# A Minibinder on the Strands and Loops of IF-1

The surface this binder covers on translation initiation factor IF-1 is a patch of β-strands edged by loops and a helix. It mixes arginines, a histidine and acidic residues with small nonpolar areas.

The target sequence is: MPHASPSGVAEPLIGRVIEPLPDSLYRVELDDGHRVLCHPAGKARLQAVRILPGDRVQVELSAADPGRGRILQRLA

The starting binder, 89 residues long, is: SLNELLAEKLLAEMEKAVKEFDKMADDFLSGKAKKTKSNFNKVLMKQYDIYDLTFEIGGEGNPKLIAKAAKLLDRVEKKFHKVRKYYNQ

A model of the two together, with the target as the first chain:
């Protein structure tokens, strides 16, 4: 599983959607067990209506807002 | 350096987007833009565009620019809370 690089380059993380929340937010549990609030971005904005609990997602974490991330795309 | 120029450009883009968001939010709150799901979603999506810029700024790794972005994001989030409360009334 990719993790944040020591060189400061953020690597995408993998998680699973726990539940949808208001305002197109999603609670996502990362593979390391942490939970983050995410909005869909990039390809995931086009896929947003089809993001369901249990879906595997690629996530990027915010450096500016701890506990927050964005879903980059839905995986298989 | 090139990386410093990119980070400053991204912060300037974020500042411009925040000004645009403020106008959209104010137009919605005042009734200049009708209180509709479509207009609410435009404000919501503008907020997420701003969030997306903070990820790009964070990727450059400059702590001072990240702190500035966090302050701008906090301002946007506070105003969006007002928009959401108004919409849900």
């Amino acid at each position: 599983m990719p993790h944040a690089s020591p060189s400061g380059v953020a690597e995408p993380l993998i998680g699973r959607v726990i539940e949808p929340l208001p305002d197109s937010l999603y609670r996502v549990e990362l593979d390391d067990g942490h939970r983050v609030l995410c909005h869909p971005a990039g390809k995931a904005r086009l896929q947003a209506v089809r993001i369901l609990p249990g879906d595997r997602v690629q996530v990027e974490l915010s450096a500016a807002d701890p506990g927050r991330g964005r879903i980059l795309q839905r995986l298989a | 350096s090139l990386n410093e120029l990119l980070a400053e450009k991204l912060l300037a883009e974020m500042e411009k987007a925040v000004k645009e968001f403020d106008k959209m939010a104010d137009d919605f709150l005042s009734g200049k833009a009708k209180k509709t799901k479509s207009n609410f979603n435009k404000v919501l999506m503008k907020q997420y565009d701003i969030y997306d810029l903070t990820f790009e700024i964070g990727g450059e790794g400059n702590p001072k620019l990240i702190a500035k972005a966090a302050k701008l994001l906090d301002r946007v989030e506070k105003k969006f809370h007002k928009v959401r409360k108004y919409y849900n009334q």

Every structure and binding outcome here comes from computation, and nothing has been measured. The binder's second helix lies across the strands, while its third reaches the loops. Each variant makes one replacement in the incumbent, the best design so far.

## The strands and their bordering loops

Is Phe80Tyr an improvement or a regression? Neither; it is predicted to perform on par. In the third helix, Phe80 only grazes target Asp23, whereas tyrosine's hydroxyl allows a hydrogen bond to it. That bond may merely repay the cost of displacing water.

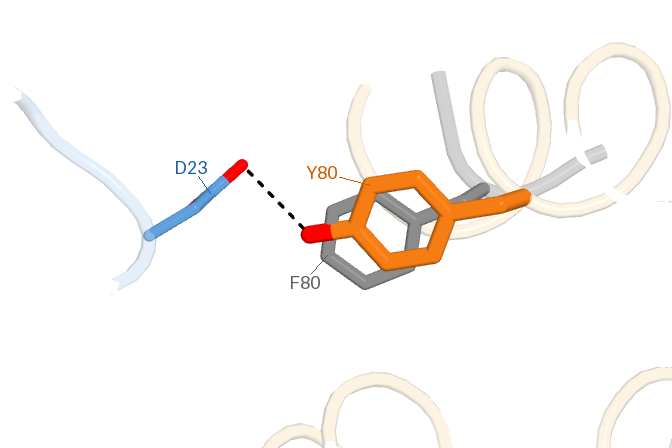
Phe80Tyr beside target Asp23, with the old side chain gray, the new one orange and the target residue blue. In every panel, a dashed line is a polar contact in that particular model; the description keeps to bonds found in a majority of the models.

Does Asp52Leu make a better binder? No, a far poorer one in the prediction. Asp52, in the second helix, hydrogen-bonds to target His39 and forms a salt bridge with target Arg70. Leucine can do neither, and the variant cannot be placed reliably on the target.

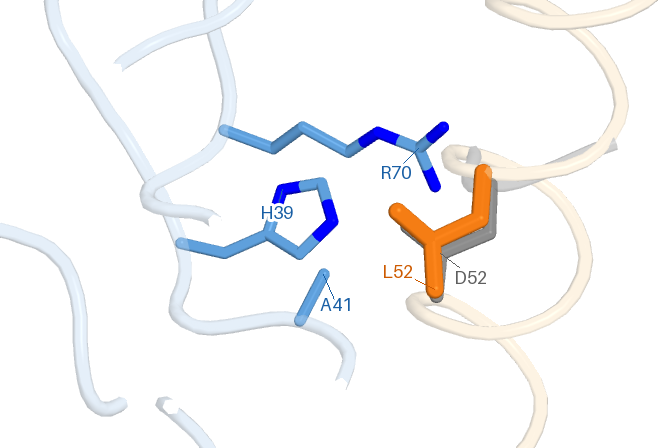
Asp52Leu, laid onto the earlier design's pose, with target His39, Ala41 and Arg70.

What does Ala70Pro do to binding? Essentially nothing, as computed. Either residue just brushes target Ala64 from the third helix. Elsewhere, binder Tyr48 trades target Asp23 and Leu25 for Ser24 and Pro40, with no net advantage.

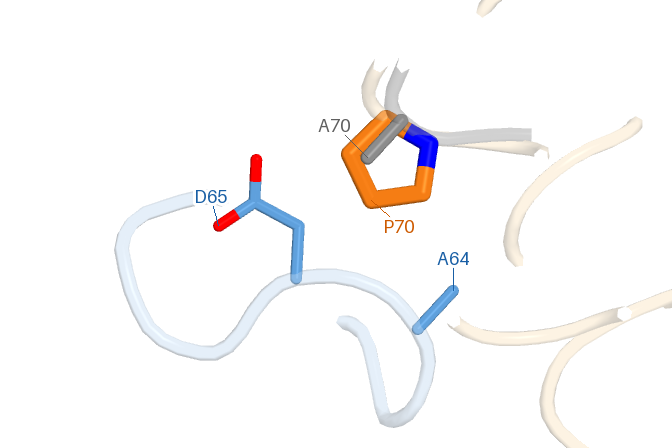
Ala70Pro, with the old binder laid onto the new pose, near target Ala64 and Asp65.

If the incumbent acquires Tyr48Ile, which way does binding move? Probably nowhere; the prediction stays flat. Tyr48, in the second helix, hydrogen-bonds to the backbone of target Asp23 and rests against target Leu25 and His39. Isoleucine keeps only the His39 contact, which apparently suffices in this setting.

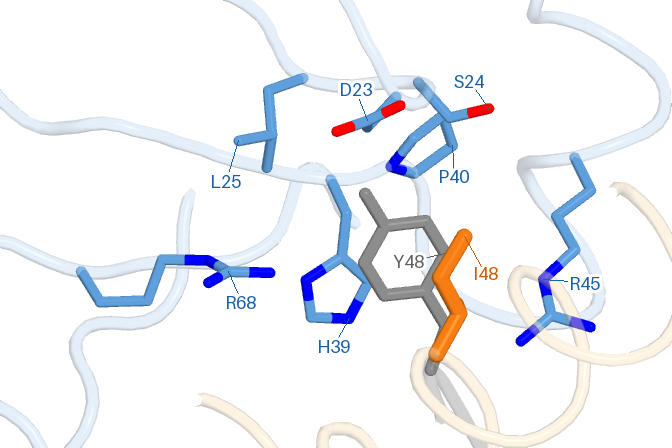
Tyr48Ile among target Asp23, Ser24, Leu25, His39, Pro40, Arg45 and Arg68.

Is Asp49Pro a step forward or back? A step back for predicted binding. Asp49 forms a salt bridge with target Arg45, and with proline the binder's placement becomes uncertain. Both the missing charge and proline's strain on the second helix could contribute.

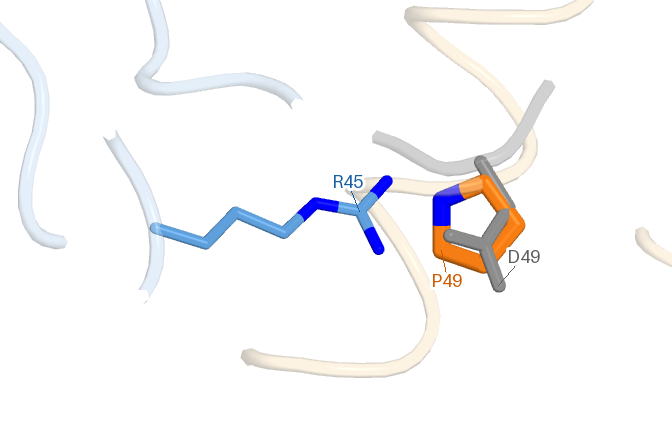
Asp49Pro beside target Arg45.

Does Phe55Lys outdo the incumbent? No, it is predicted to bind more poorly. Phe55 extends from the second helix over target Glu60, Leu61, Ser62, Gly69 and Arg70. Lysine lies against target Asp65 instead, the binder shifts, and its polar links to target Arg68 and Arg70 from positions 51 and 56 disappear. A charged tip seems ill suited to replace that broad packing.

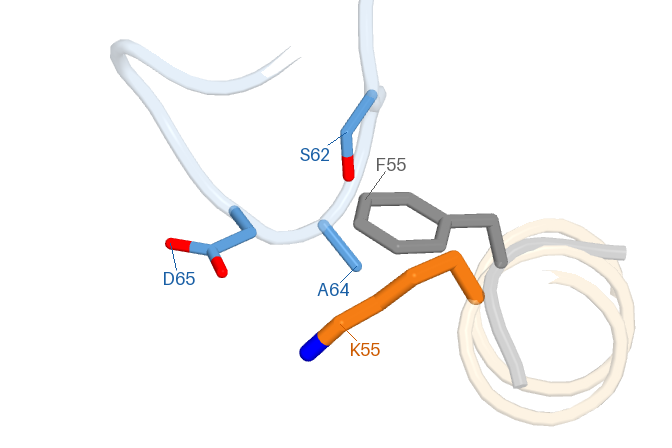
Phe55Lys, with the old binder laid onto the new pose, near target Ser62, Ala64 and Asp65.

## Target His39 and its neighbors

How does Tyr51Met affect binding? It greatly improves the prediction, and this variant displaces the starting design as incumbent. Tyr51, in the second helix, contacts target His39 and Arg68, hydrogen-bonding to the latter. Methionine settles against target Leu25 and His39.

Meanwhile, binder Tyr48 moves its hydrogen bond to the backbone of target Ser24 and leans on target Pro40 and Arg45. A similar move with Ala70Pro brings no gain, so the fit of the slender, flexible methionine itself probably matters.

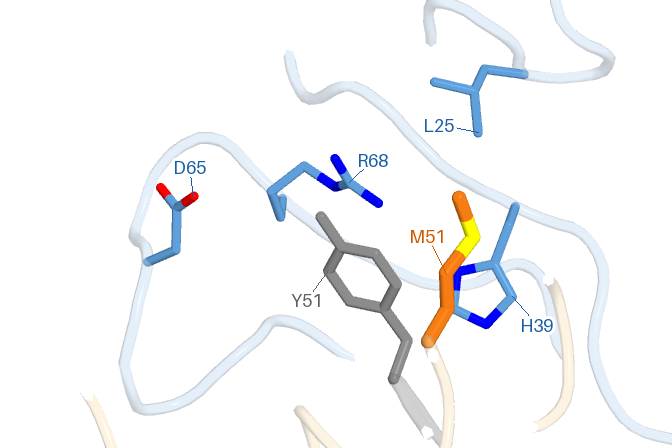
Tyr51Met with target Leu25, His39, Asp65 and Arg68.

Suppose the new incumbent takes on Tyr48Thr: where does binding go? Sharply downward, by prediction. Threonine still meets target Pro40 and Arg45 but loses tyrosine's hydrogen bonds and its contacts with target Ser24 and His39. It seems too short to span the site.

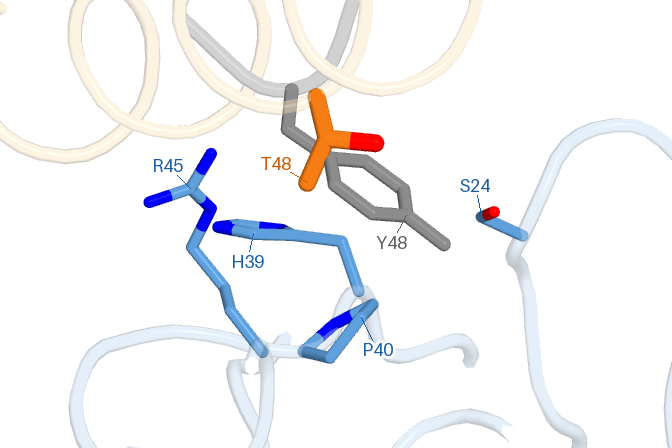
Tyr48Thr with target Ser24, His39, Pro40 and Arg45.

Is Glu77Ile an improvement or a regression? A predicted regression. In the incumbent, Glu77 of the third helix forms a salt bridge with target Arg68. Isoleucine instead touches target Asp23, which loses its hydrogen bond to binder His81. Nonpolar contact with an acidic residue is probably poor compensation.

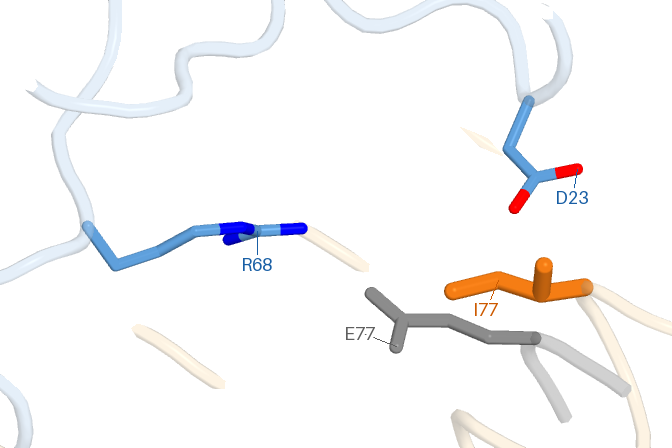
Glu77Ile with target Asp23 and Arg68.

Is the Tyr48Trp version the better binder? No, it is computed to be poorer. Tryptophan keeps contact with target Ser24, Pro40 and Arg45, but gives up target His39 and tyrosine's hydrogen bonds. A larger ring apparently cannot make up for the altered geometry.

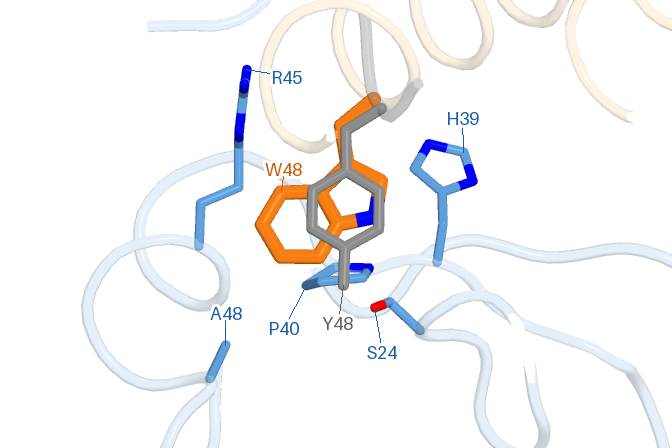
Tyr48Trp with target Ser24, His39, Pro40, Arg45 and Ala48.

And Asp52Ala? It severely impairs predicted binding. Asp52 now pairs with both target Arg45 and Arg70 while hydrogen-bonding to target His39. Alanine removes the carboxylate that joins all three, and no dependable binding arrangement emerges.

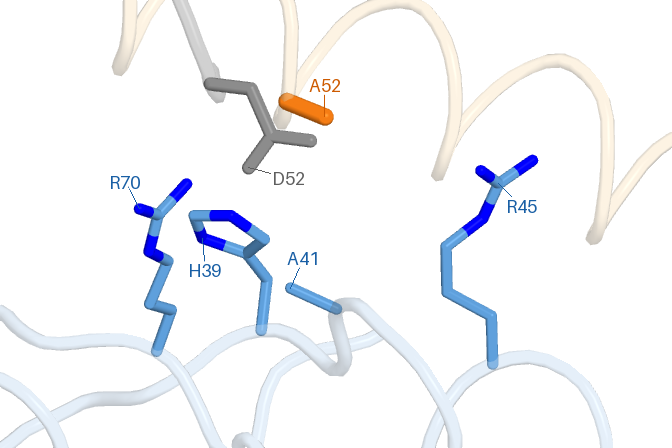
Asp52Ala with target His39, Ala41, Arg45 and Arg70.

Which direction would Tyr48Asp take binding? Far downward, the prediction says, leaving the binder's position unresolved. An acid might look attractive near target Arg45, but aspartate presumably lacks both the reach to target Ser24 and the surface to cover target His39 and Pro40.

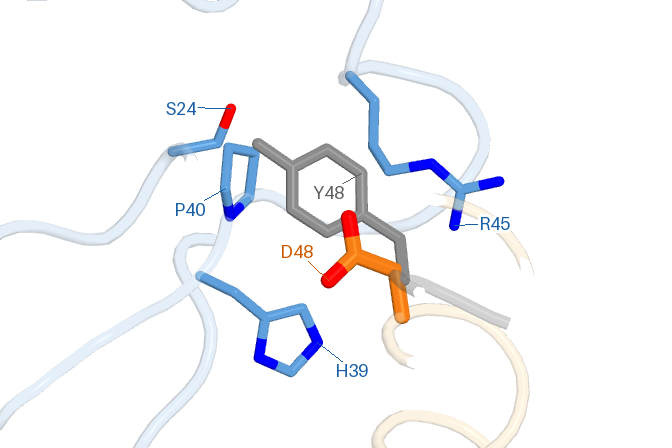
Tyr48Asp with target Ser24, His39, Pro40 and Arg45.

Is Met51Leu a gain or a loss? A large predicted loss. Leucine keeps target His39 but exchanges target Leu25 for Arg68. The binder shifts, and its Tyr48 returns to the backbone of target Asp23, giving up the Ser24 hydrogen bond and the packing against Pro40 and Arg45. Both side chains are nonpolar, so leucine's branched shape is the likely trouble.

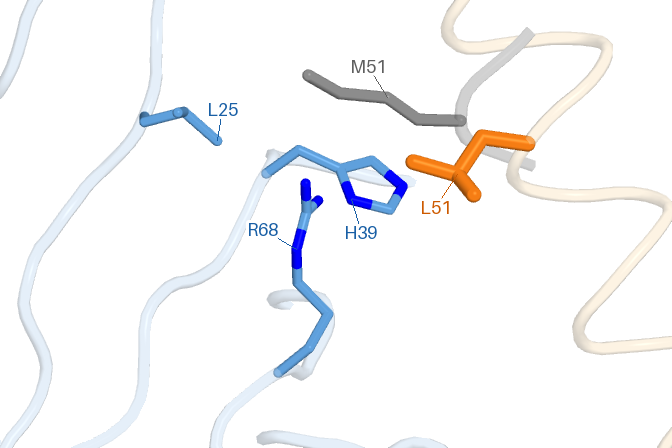
Met51Leu with target Leu25, His39 and Arg68.

## The loop at target Asp23

Does Arg84Asn make a better binder? Yes, it is predicted to, and it joins Met51 in the incumbent. Near the end of the third helix, Arg84 hydrogen-bonds to target Ser24. Asparagine instead nestles against target Asp23 and hydrogen-bonds to it. The shorter side chain may fit this loop with less loss of freedom.

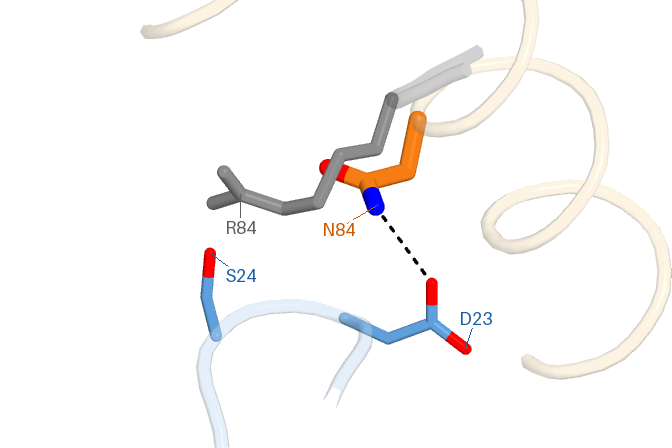
Arg84Asn with target Asp23 and Ser24.

What does His81Phe do to binding? It impairs it in the model. His81 lies against target Asp23 and hydrogen-bonds to it, whereas phenylalanine finds no lasting partner. Binder Phe80 and Asn84 also lose their hold on Asp23, suggesting that the polar ring supports the whole cluster.

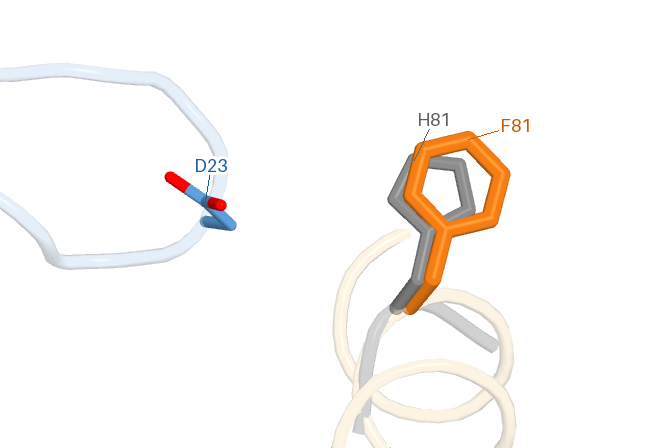
His81Phe beside target Asp23.

## The face of the second helix

If the incumbent acquires Phe55Met, where does binding move? It is expected to stay about level. Methionine retains target Ser62, Gly69 and Arg70, and picks up Glu60 in place of His39 and Leu61. This patch seems to accept a sizable nonpolar side chain with or without a ring.

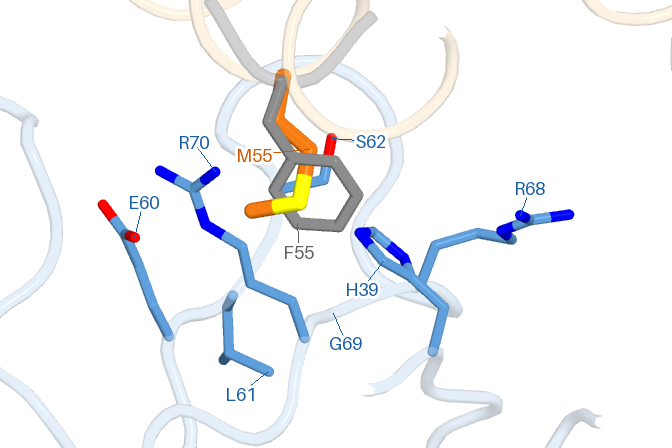
Phe55Met among target His39, Glu60, Leu61, Ser62, Arg68, Gly69 and Arg70.

Is Tyr48His an improvement or a regression? A large regression, as modelled. Histidine still rests against target His39, Pro40 and Arg45, but loses tyrosine's hydrogen bonds, including the one to the backbone of target Ser24. Tryptophan loses them too at less cost, so the contacts do not fully explain the size of the drop.

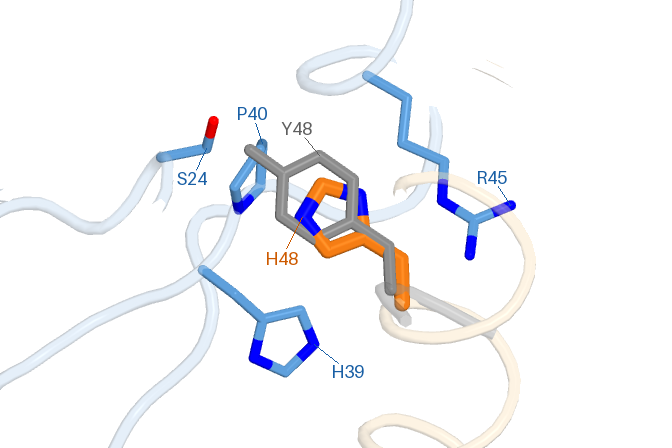
Tyr48His with target Ser24, His39, Pro40 and Arg45.

Does Asp52Gln bind better than the incumbent? No, it is predicted to be far poorer, with no trustworthy placement. Glutamine can form hydrogen bonds, but it is longer and cannot make aspartate's salt bridges to target Arg45 and Arg70. Together with leucine and alanine, it points to a need for compact negative charge.

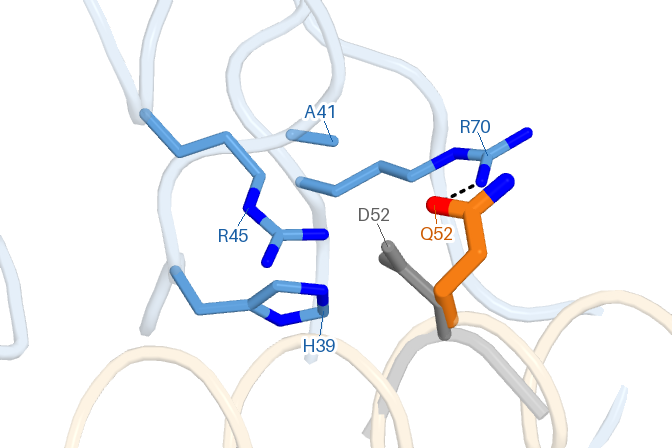
Asp52Gln with target His39, Ala41, Arg45 and Arg70.

## The whole interface

The best design carries Tyr51Met and Arg84Asn. It is predicted to bind far better than the start, and its interface is modelled with confidence.

Its sequence is: SLNELLAEKLLAEMEKAVKEFDKMADDFLSGKAKKTKSNFNKVLMKQYDIMDLTFEIGGEGNPKLIAKAAKLLDRVEKKFHKVNKYYNQ

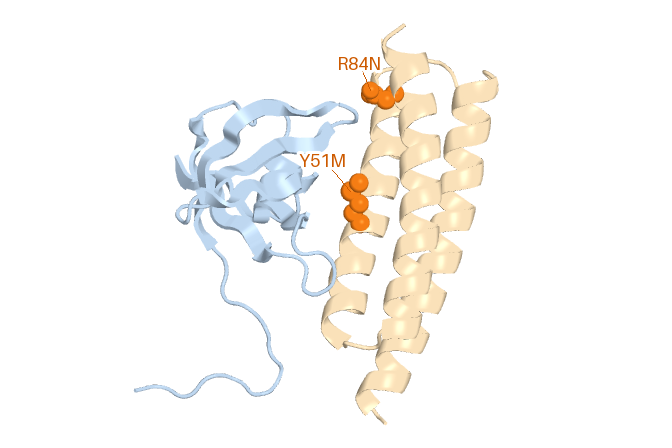
The final complex, with the target pale blue, the binder pale orange and the side chains from Tyr51Met and Arg84Asn as orange spheres.

What, then, does IF-1 want from a binder? The predictions favor acids facing its arginines: above all Asp52, which joins target His39, Arg45 and Arg70, supported by Asp49 opposite target Arg45 and Glu77 opposite target Arg68. They favor unbranched methionine at binder position 51, against target Leu25 and His39, and phenylalanine or methionine at 55.

With Met51 present, tyrosine is the best residue tried at binder position 48, combining ring packing with a hydrogen bond to the target backbone. Isoleucine matches it alongside Tyr51 but is untested alongside Met51. Around target Asp23, the preference is for polar partners, binder His81 and Asn84.

On the binder, the predictions argue against removing the charge at 52 or 77, and against proline at 49, leucine or tyrosine at 51, lysine at 55 and phenylalanine at 81.